Mutating a minibinder against an archaeal winged helix-turn-helix regulator

The target was a winged helix-turn-helix transcriptional regulator from unclassified Euryarchaeota, possibly just one domain of the protein. The site was mostly helical, taking in the N-terminus, a middle stretch with polar and charged side chains, and a largely hydrophobic face of the C-terminal helix.

Target sequence: MRILERHILLLKTVRKEEPIGIIRLSELLKLPEHKVRYSLRILQQDGIIDPTPEGAVTTPKVREFLAELTESLEHFSTAVSTLRETLK

Starting binder, 82 residues: DVERFIRLLPEEDREAVRAFLRGEGPRHSLGLYRTFRRVRRAARADPAAGREVLLAFYPRILRRFFPGLSEEEIRELARRLA

Co-folded model of the target and the binder:
């Protein structure tokens, strides 16, 4: 869960600080630059992040992505809880 | 059929899914989740073939995001979620 929270934090950081570059994101998130670059590339391929000359910015799709991710995590967490209750 | 399912994916995602099925694939949680999103969407078009691929994906998703699960729990959860 904490690893996934760091990726959500990356998106929230871009939205708060946009436009923002890889070096500054690496500093704020305490992540290696290559991990930041990979995350931005993935998000750019889905249209969630756009590059600009001044750095990365979010697009309107960010809201849908975060909602979908949150729903998936809740679904997984519920399934885990349900299975463990069944085994009691 | 895994190959029938792979042809439903956007071309840019096909090698990522093939690499994952060979035991390779993304080490980053976001990359793994992105690939999973694409597989889940494609599974809507061919649920039977999609279920086969999702059964391979779910254990890796569950281990990454819920590291306290036993292998038996992971197997059963994958079956229920796929």
């Amino acid at each position: 869960m904490r690893i996934l929270e760091r990726h959500i934090l990356l998106l929230k950081t871009v939205r708060k600080e946009e436009p923002i570059g890889i070096i500054r994101l690496s500093e704020l998130l305490k992540l290696p630059e290559h991990k930041v670059r990979y995350s931005l590339r993935i998000l750019q391929q889905d249209g969630i992040i756009d590059p600009t000359p001044e750095g990365a910015v979010t697009t309107p799709k960010v809201r849908e992505f975060l909602a979908e991710l949150t729903e998936s995590l809740e679904h997984f967490s519920t399934a885990v809880s349900t299975l463990r209750e069944t085994l009691k | 059929d895994v190959e029938r399912f792979i042809r439903l994916l956007p071309e840019e995602d096909r090698e990522a899914v093939r690499a994952f099925l060979r035991g390779e694939g993304p080490r980053h949680s976001l990359g793994l989740y992105r690939t999973f999103r694409r597989v889940r969407r494609a599974a809507r078009a061919d649920p039977a073939a999609g279920r086969e691929v999702l059964l391979a994906f779910y254990p890796r998703i569950l281990r990454r995001f819920f590291p306290g699960l036993s292998e038996e729990e992971i197997r059963e959860l994958a079956r229920r979620l796929a």

The binder met this site mainly through helices 3, 4 and 5 and the adjoining loops. All structures and outcomes here were computed, not measured, with each mutation's effect inferred from how a prediction model rated the interface. Every candidate was made from and compared with the reference, meaning the best design up to that point, and mutations always refer to the binder.

1. Phe36Met + Phe65Tyr + Arg80Phe ranked worse than the starting design and was dropped. Binder Phe36 had rested against target Phe76, and binder Phe65 against target Leu4, while binder Arg80 only grazed target Leu83 and Thr86. The candidate could not be placed reliably, so its contacts were unknown. Removing one ring and adding a hydroxyl to another may have disturbed hydrophobic packing, but no single mutation could be blamed.

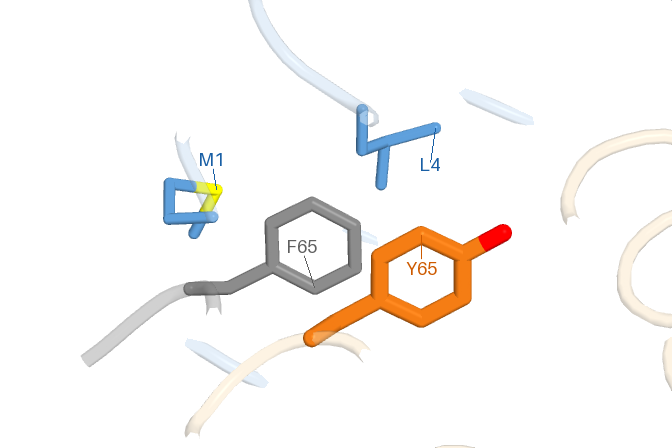
Phe65Tyr near target Met1 and Leu4, with the old side chain in gray, the new one in orange and target residues in blue. Dashes in these pictures mark polar contacts in a single prediction; only those that persist from model to model count as bonds in the text.

2. Arg7Ala + Tyr33Phe + Ala45Glu left the ranking about where it was, and the reference stood. Binder positions 7 and 45 had no consistent target contact before or after. On helix 3, Phe33 kept the tyrosine's packing against target Phe65, Leu69 and Ser72 but lost its hydrogen bond to Ser72. Binder Phe66 also slipped off target Val80. The hydroxyl at position 33 therefore looked dispensable, at least in this combination.

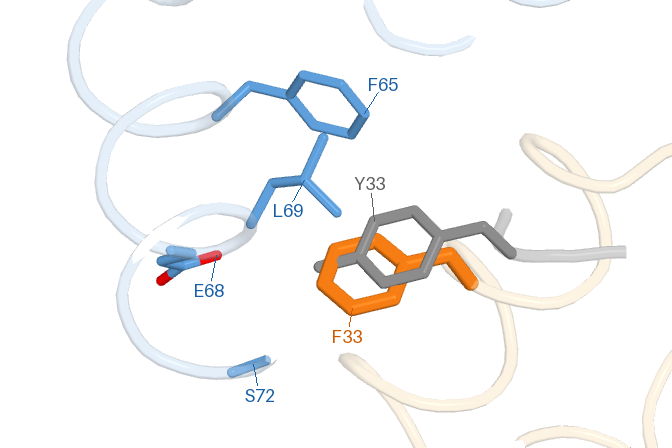
Tyr33Phe beside target Phe65, Glu68, Leu69 and Ser72.

3. Tyr33Ile alone ranked worse and was discarded. The prediction gave no dependable binding arrangement. Since phenylalanine had been tolerated, the likelier problem was loss of the ring. Isoleucine is hydrophobic too, but it is shorter and branches next to the backbone, so it probably could not cover target Phe65, Leu69 and Ser72 in the same way.

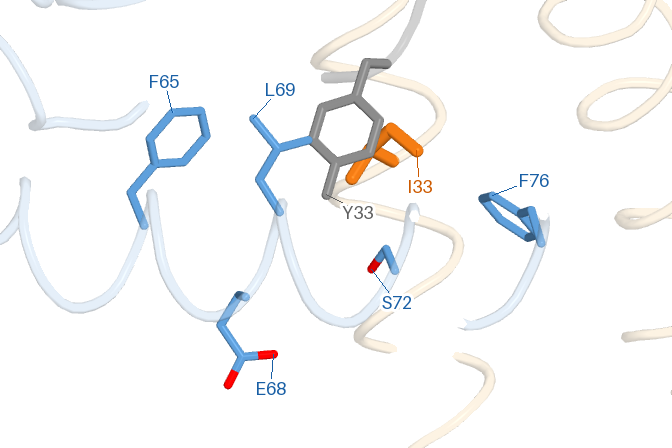
Tyr33Ile with target Phe65, Glu68, Leu69, Ser72 and Phe76.

4. With Leu30Lys + Gly31Thr + Arg37Phe, the design ranked worse and the reference was kept. All three positions lay on helix 3. Leu30 had nestled among target His7, Ile42, Leu43 and Phe65, Gly31 had brushed target Ile42, and Arg37 had formed salt bridges with target Asp46 and Glu68. No trustworthy pose emerged. A charged lysine in a mostly hydrophobic pocket was a plausible cause, though it was not tested separately.

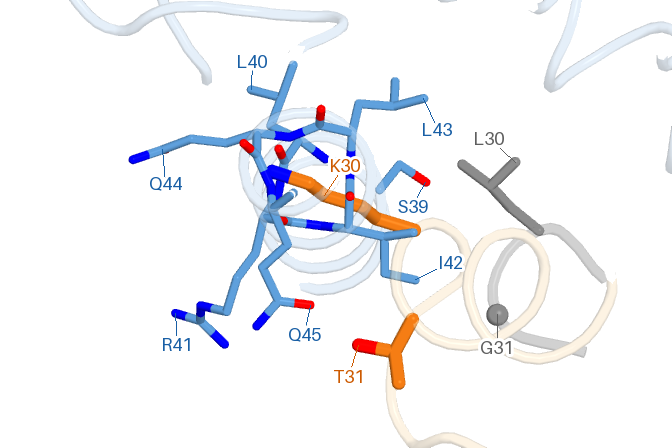
Leu30Lys and Gly31Thr, laid onto the earlier design's pose, beside target Ser39 through Gln45.

5. Ser29Tyr + Tyr33Gln + Arg34Met also ranked worse and went no further. Binder Ser29 had sat at the fringe of target Ile3 and His7. Binder Arg34 had lain against target Ile42, with a hydrogen bond to Gln45 and a salt bridge to Asp46. The candidate added bulk at 29, removed the ring at 33 and neutralized 34, and with its placement uncertain, these effects could not be told apart.

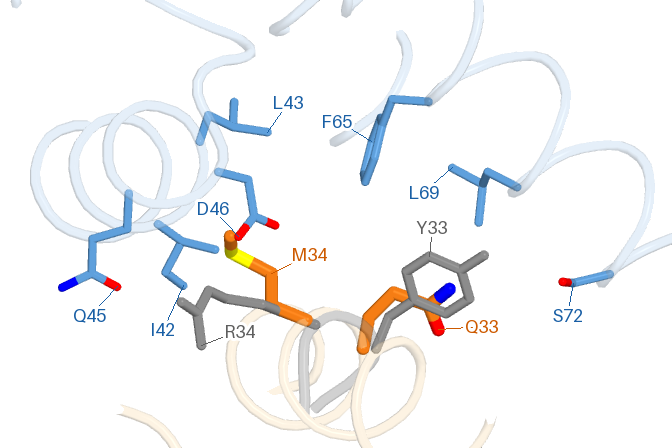
Tyr33Gln and Arg34Met, laid onto the earlier design's pose, near target Ile42, Gln45, Asp46, Phe65, Leu69 and Ser72.

6. His28Tyr made no real difference to the ranking and was not adopted. In the loop before helix 3, His28 had touched target Lys35 and Tyr38. The tyrosine kept only Tyr38, and binder Phe66 again lost target Val80. A larger ring apparently had little to offer here.

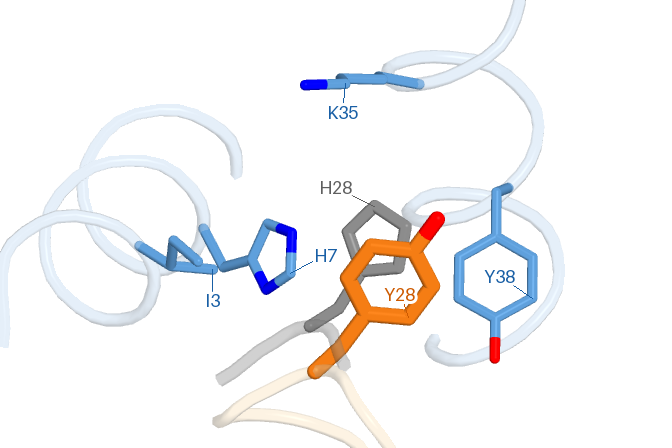
His28Tyr near target Ile3, His7, Lys35 and Tyr38.

7. Arg64Leu ranked better and became the reference. On helix 4, Arg64 had hardly reached target Ile3. Leu64 formed a backbone-to-backbone hydrogen bond with target Met1, and the neighboring binder Phe65 gained contact with target Leu69. A backbone bond does not need a leucine side chain, so the benefit may have been indirect. Shedding a long, charged group perhaps let the helix settle against the target's hydrophobic N-terminal residues.

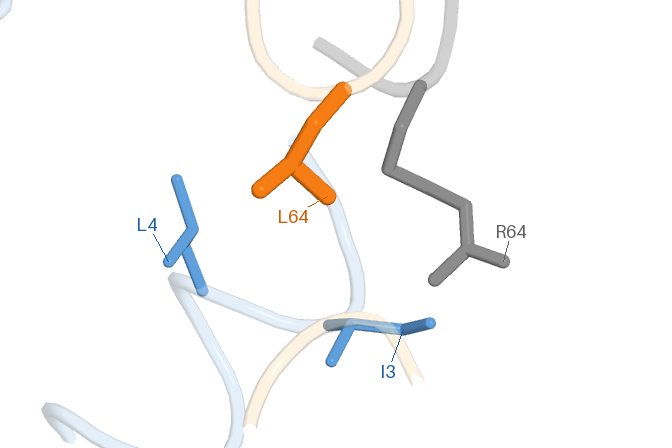
Arg64Leu beside target Ile3 and Leu4.

8. Phe65Val + Leu69Val + Leu81Met ranked far worse than the new reference and was rejected. Binder Phe65 had spanned target Leu4, Leu69, Leu73 and Phe76. Binder Leu69, in a loop, had covered target Val80, and binder Leu81 on helix 5 had met target His75, Phe76 and Ala79. The model found no convincing complex. All the replacements were hydrophobic, which suggested that size and shape mattered too, with the small valines possibly leaving gaps.

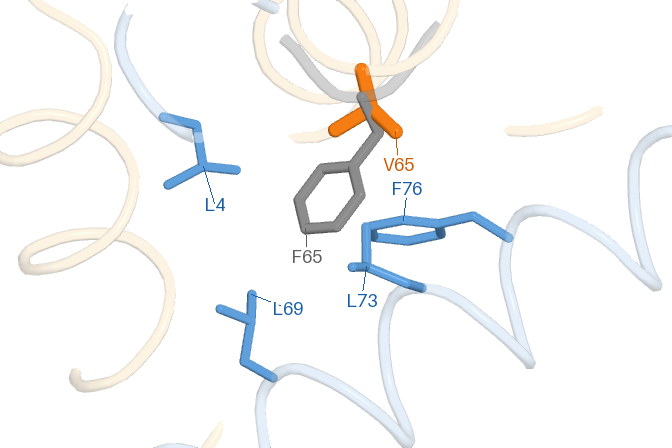
Phe65Val among target Leu4, Leu69, Leu73 and Phe76.

9. His28Asn ranked level with the reference, which stayed in place. Asparagine leaned on target Tyr38 just as histidine had. Together with the tyrosine result, this suggested that the contact did not require a ring or a particular size.

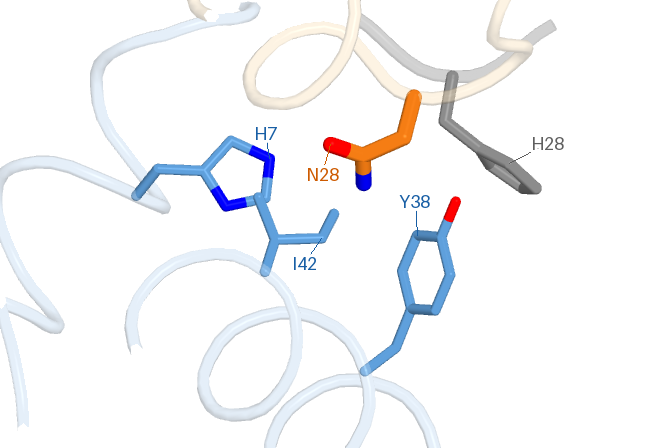
His28Asn near target His7, Tyr38 and Ile42.

10. The candidate carrying Leu30Met + Arg34Gln + Glu73Gln ranked worse and was set aside. Met30 kept target His7 and Ile42, and exchanged Ser39 for Leu4 and Phe65. Gln34 still touched target Asp46, but without the salt bridge or the hydrogen bond to Gln45. Gln73, on helix 5, stayed on target Leu83 but lost the salt bridge to Arg84. Binder Arg37 also parted from target Asp46, and binder His28 and Ser29 lost contacts, although binder Arg80 gained target Leu83. The lost charge pairs may have outweighed the added packing.

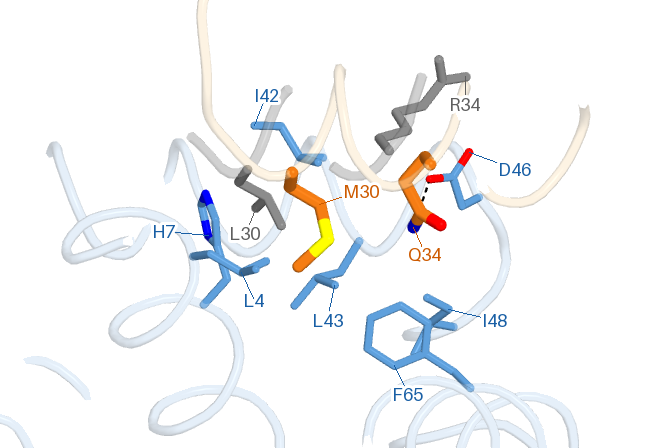
Leu30Met and Arg34Gln with target Leu4, His7, Ile42, Leu43, Asp46 and Phe65.

11. Arg34Ala + Phe36Arg + Phe65Leu ranked worse, leaving the reference unchanged. Ala34 made no lasting target contact, and binder Arg37 again lost its salt bridge to target Asp46. Arg36 still lay against target Phe76 and added a hydrogen bond to Ser72. Binder Leu65 kept target Leu4 and Phe76 and made a backbone hydrogen bond with Met1, but no longer reached Leu69 or Leu73. The new hydrogen bonds apparently did not make up for thinner packing and the loss of charge pairing at target Asp46.

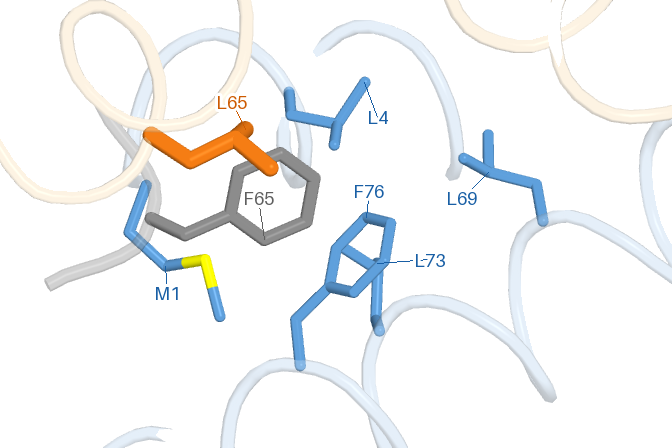
Phe65Leu with target Met1, Leu4, Leu69, Leu73 and Phe76.

12. Tyr58Val on its own ranked worse and was not kept. The tyrosine on helix 4 had reached target Phe76, and valine did not. Polar contacts shifted elsewhere: binder Tyr33 bonded to the backbone of target Leu69, and binder Arg41 paired with target Glu64 and Glu68, while binder Arg40 lost Glu68. Binder Leu30 and Arg34 each gave up some packing. The simplest reading was that position 58 needed a large side chain to help enclose target Phe76.

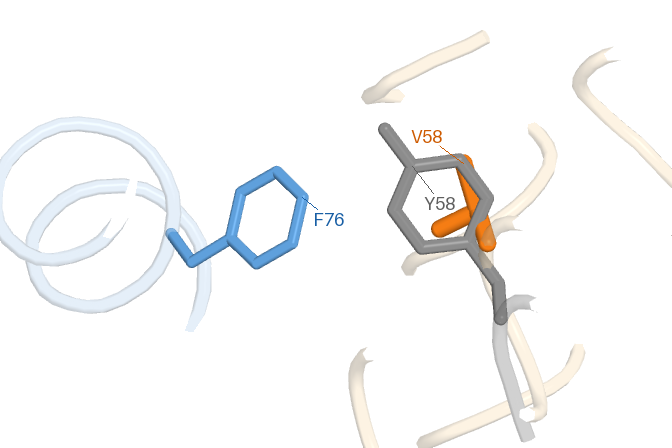
Tyr58Val and target Phe76.

13. Leu30His + Ile61Asn + Leu81Asp ranked far worse and was discarded. Binder Leu30 had sat against target His7, Ser39 and Ile42, while binder Ile61 and Leu81 had both touched target Phe76. No reliable pose remained to inspect. Each mutation put a polar or charged group on a hydrophobic contact, where it would probably lose its bonds to water without finding a good substitute.

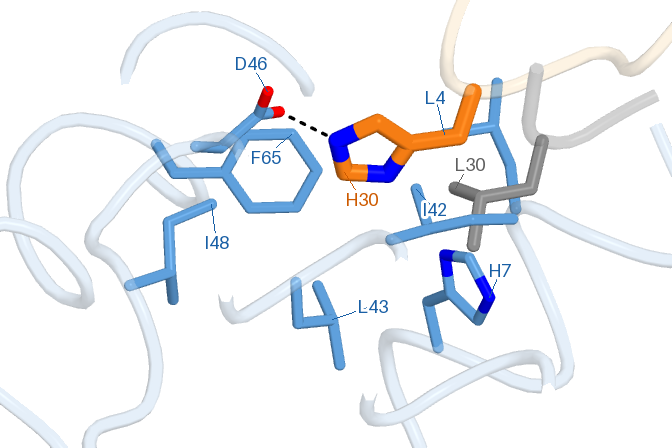
Leu30His among target Leu4, His7, Ile42, Leu43, Asp46 and Phe65.

14. Ile61Val scarcely moved the ranking, so the reference retained isoleucine. Valine still reached target Phe76 from helix 4. Unlike the much larger cut at position 58, trimming a single carbon here preserved the contact.

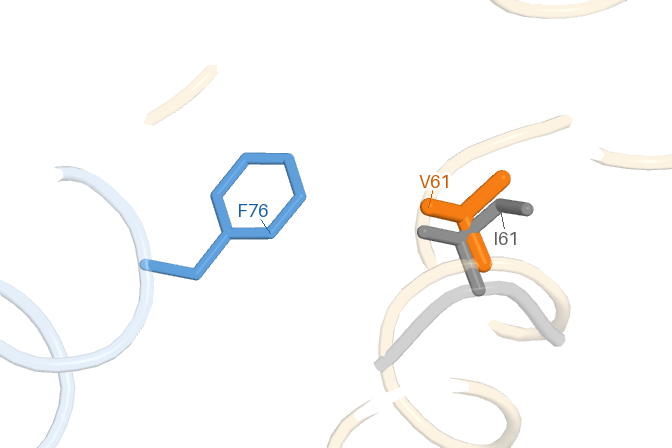
Ile61Val beside target Phe76.

15. His28Asp + Gly31Asp + Arg37Val ranked far better, and all three mutations entered the reference. Where His28 had only rested on target Tyr38, Asp28 hydrogen-bonded to His7 and Tyr38 and also touched Ile42. Binder Leu30 gained target Leu4 and Phe65 while losing Ser39, and binder Tyr33 gained packing on target Ser72. There were apparent costs too. Asp31 sat near the like-charged target Asp46, Val37 merely touched target Glu68 in place of the arginine's salt bridges, and binder Ser29 and Arg34 lost some packing. A carboxylate accepts hydrogen bonds well, so Asp28 may have anchored the start of helix 3, but none of these mutations was tested alone.

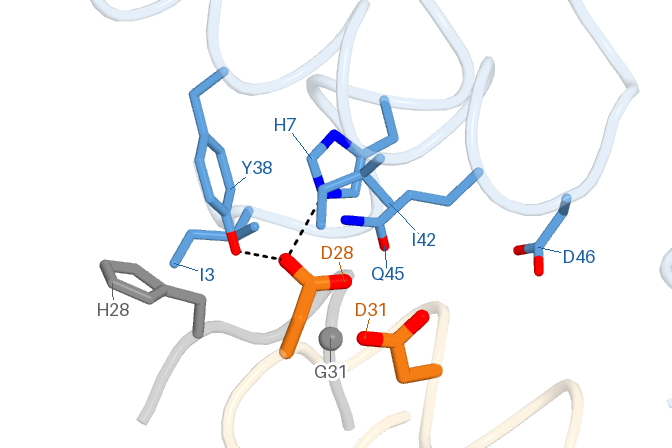
His28Asp and Gly31Asp near target His7, Tyr38, Ile42, Gln45 and Asp46.

16. Ser29Tyr, this time alone, ranked far worse and was rejected. In the reference, binder Ser29 hydrogen-bonded to the backbone of target Leu4. Tyrosine traded that bond for packing against target Met1 and Leu4. Binder Asp28 also lost target Ile42, and binder Leu64 lost its backbone hydrogen bond to target Arg2. The bulky ring probably displaced the target's N-terminus from a close fit that serine allowed.

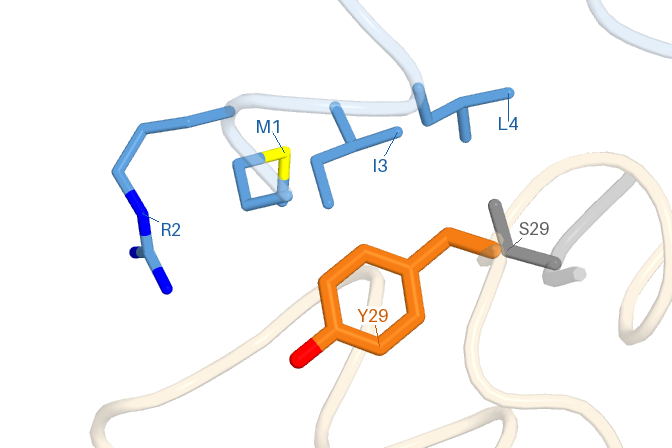
Ser29Tyr beside target Met1, Arg2, Ile3 and Leu4.

The best design overall was candidate 15, which differed from the start by His28Asp + Gly31Asp + Arg37Val + Arg64Leu. It ranked far better than the starting binder, and its interface was predicted with confidence.

Final sequence: DVERFIRLLPEEDREAVRAFLRGEGPRDSLDLYRTFVRVRRAARADPAAGREVLLAFYPRILRLFFPGLSEEEIRELARRLA

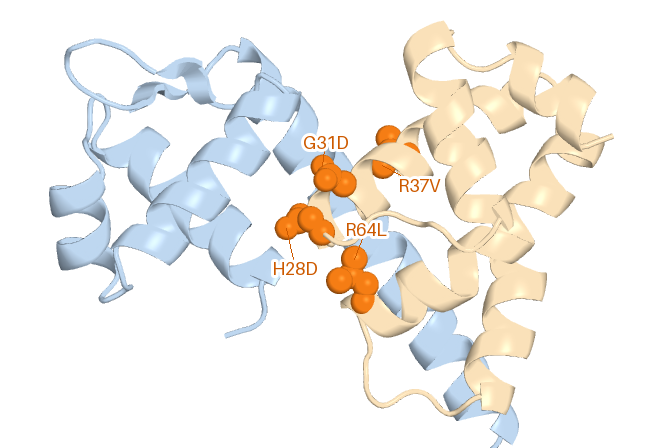
The final complex, with the target in pale blue, the binder in pale orange and the side chains that differ from the start as orange spheres.

For this target, the predictions favored well-fitted hydrophobic coverage of the C-terminal helix. Binder Phe36, Tyr58, Ile61, Phe65, Phe66 and Leu81 surrounded target Phe76, with binder Leu69 and Leu77 extending the patch to target Val80 and Leu83. Position 33 seemed to need an aromatic ring and position 58 a large side chain, whereas position 61 accepted valine. Keeping Leu30 and Phe65 in the binder also looked advisable, although both were only replaced alongside other mutations.

Near the target's N-terminus, the predictions favored leucine over arginine at binder position 64 and a small hydrogen-bonding serine at 29. The best design also had Asp28 bonding to target His7 and Tyr38, and kept salt bridges from binder Arg34, Arg41 and Glu73 to target Asp46, Glu68 and Arg84, respectively. Those from binder Arg37 were expendable in that combination. The changes the predictions argued against were bulk at 29, smaller side chains at 33, 58 or 65 that gave up the ring, and polar replacements for the hydrophobic residues at 30, 61 and 81, with the evidence firmest for 29, 33 and 58, where mutations were tested singly.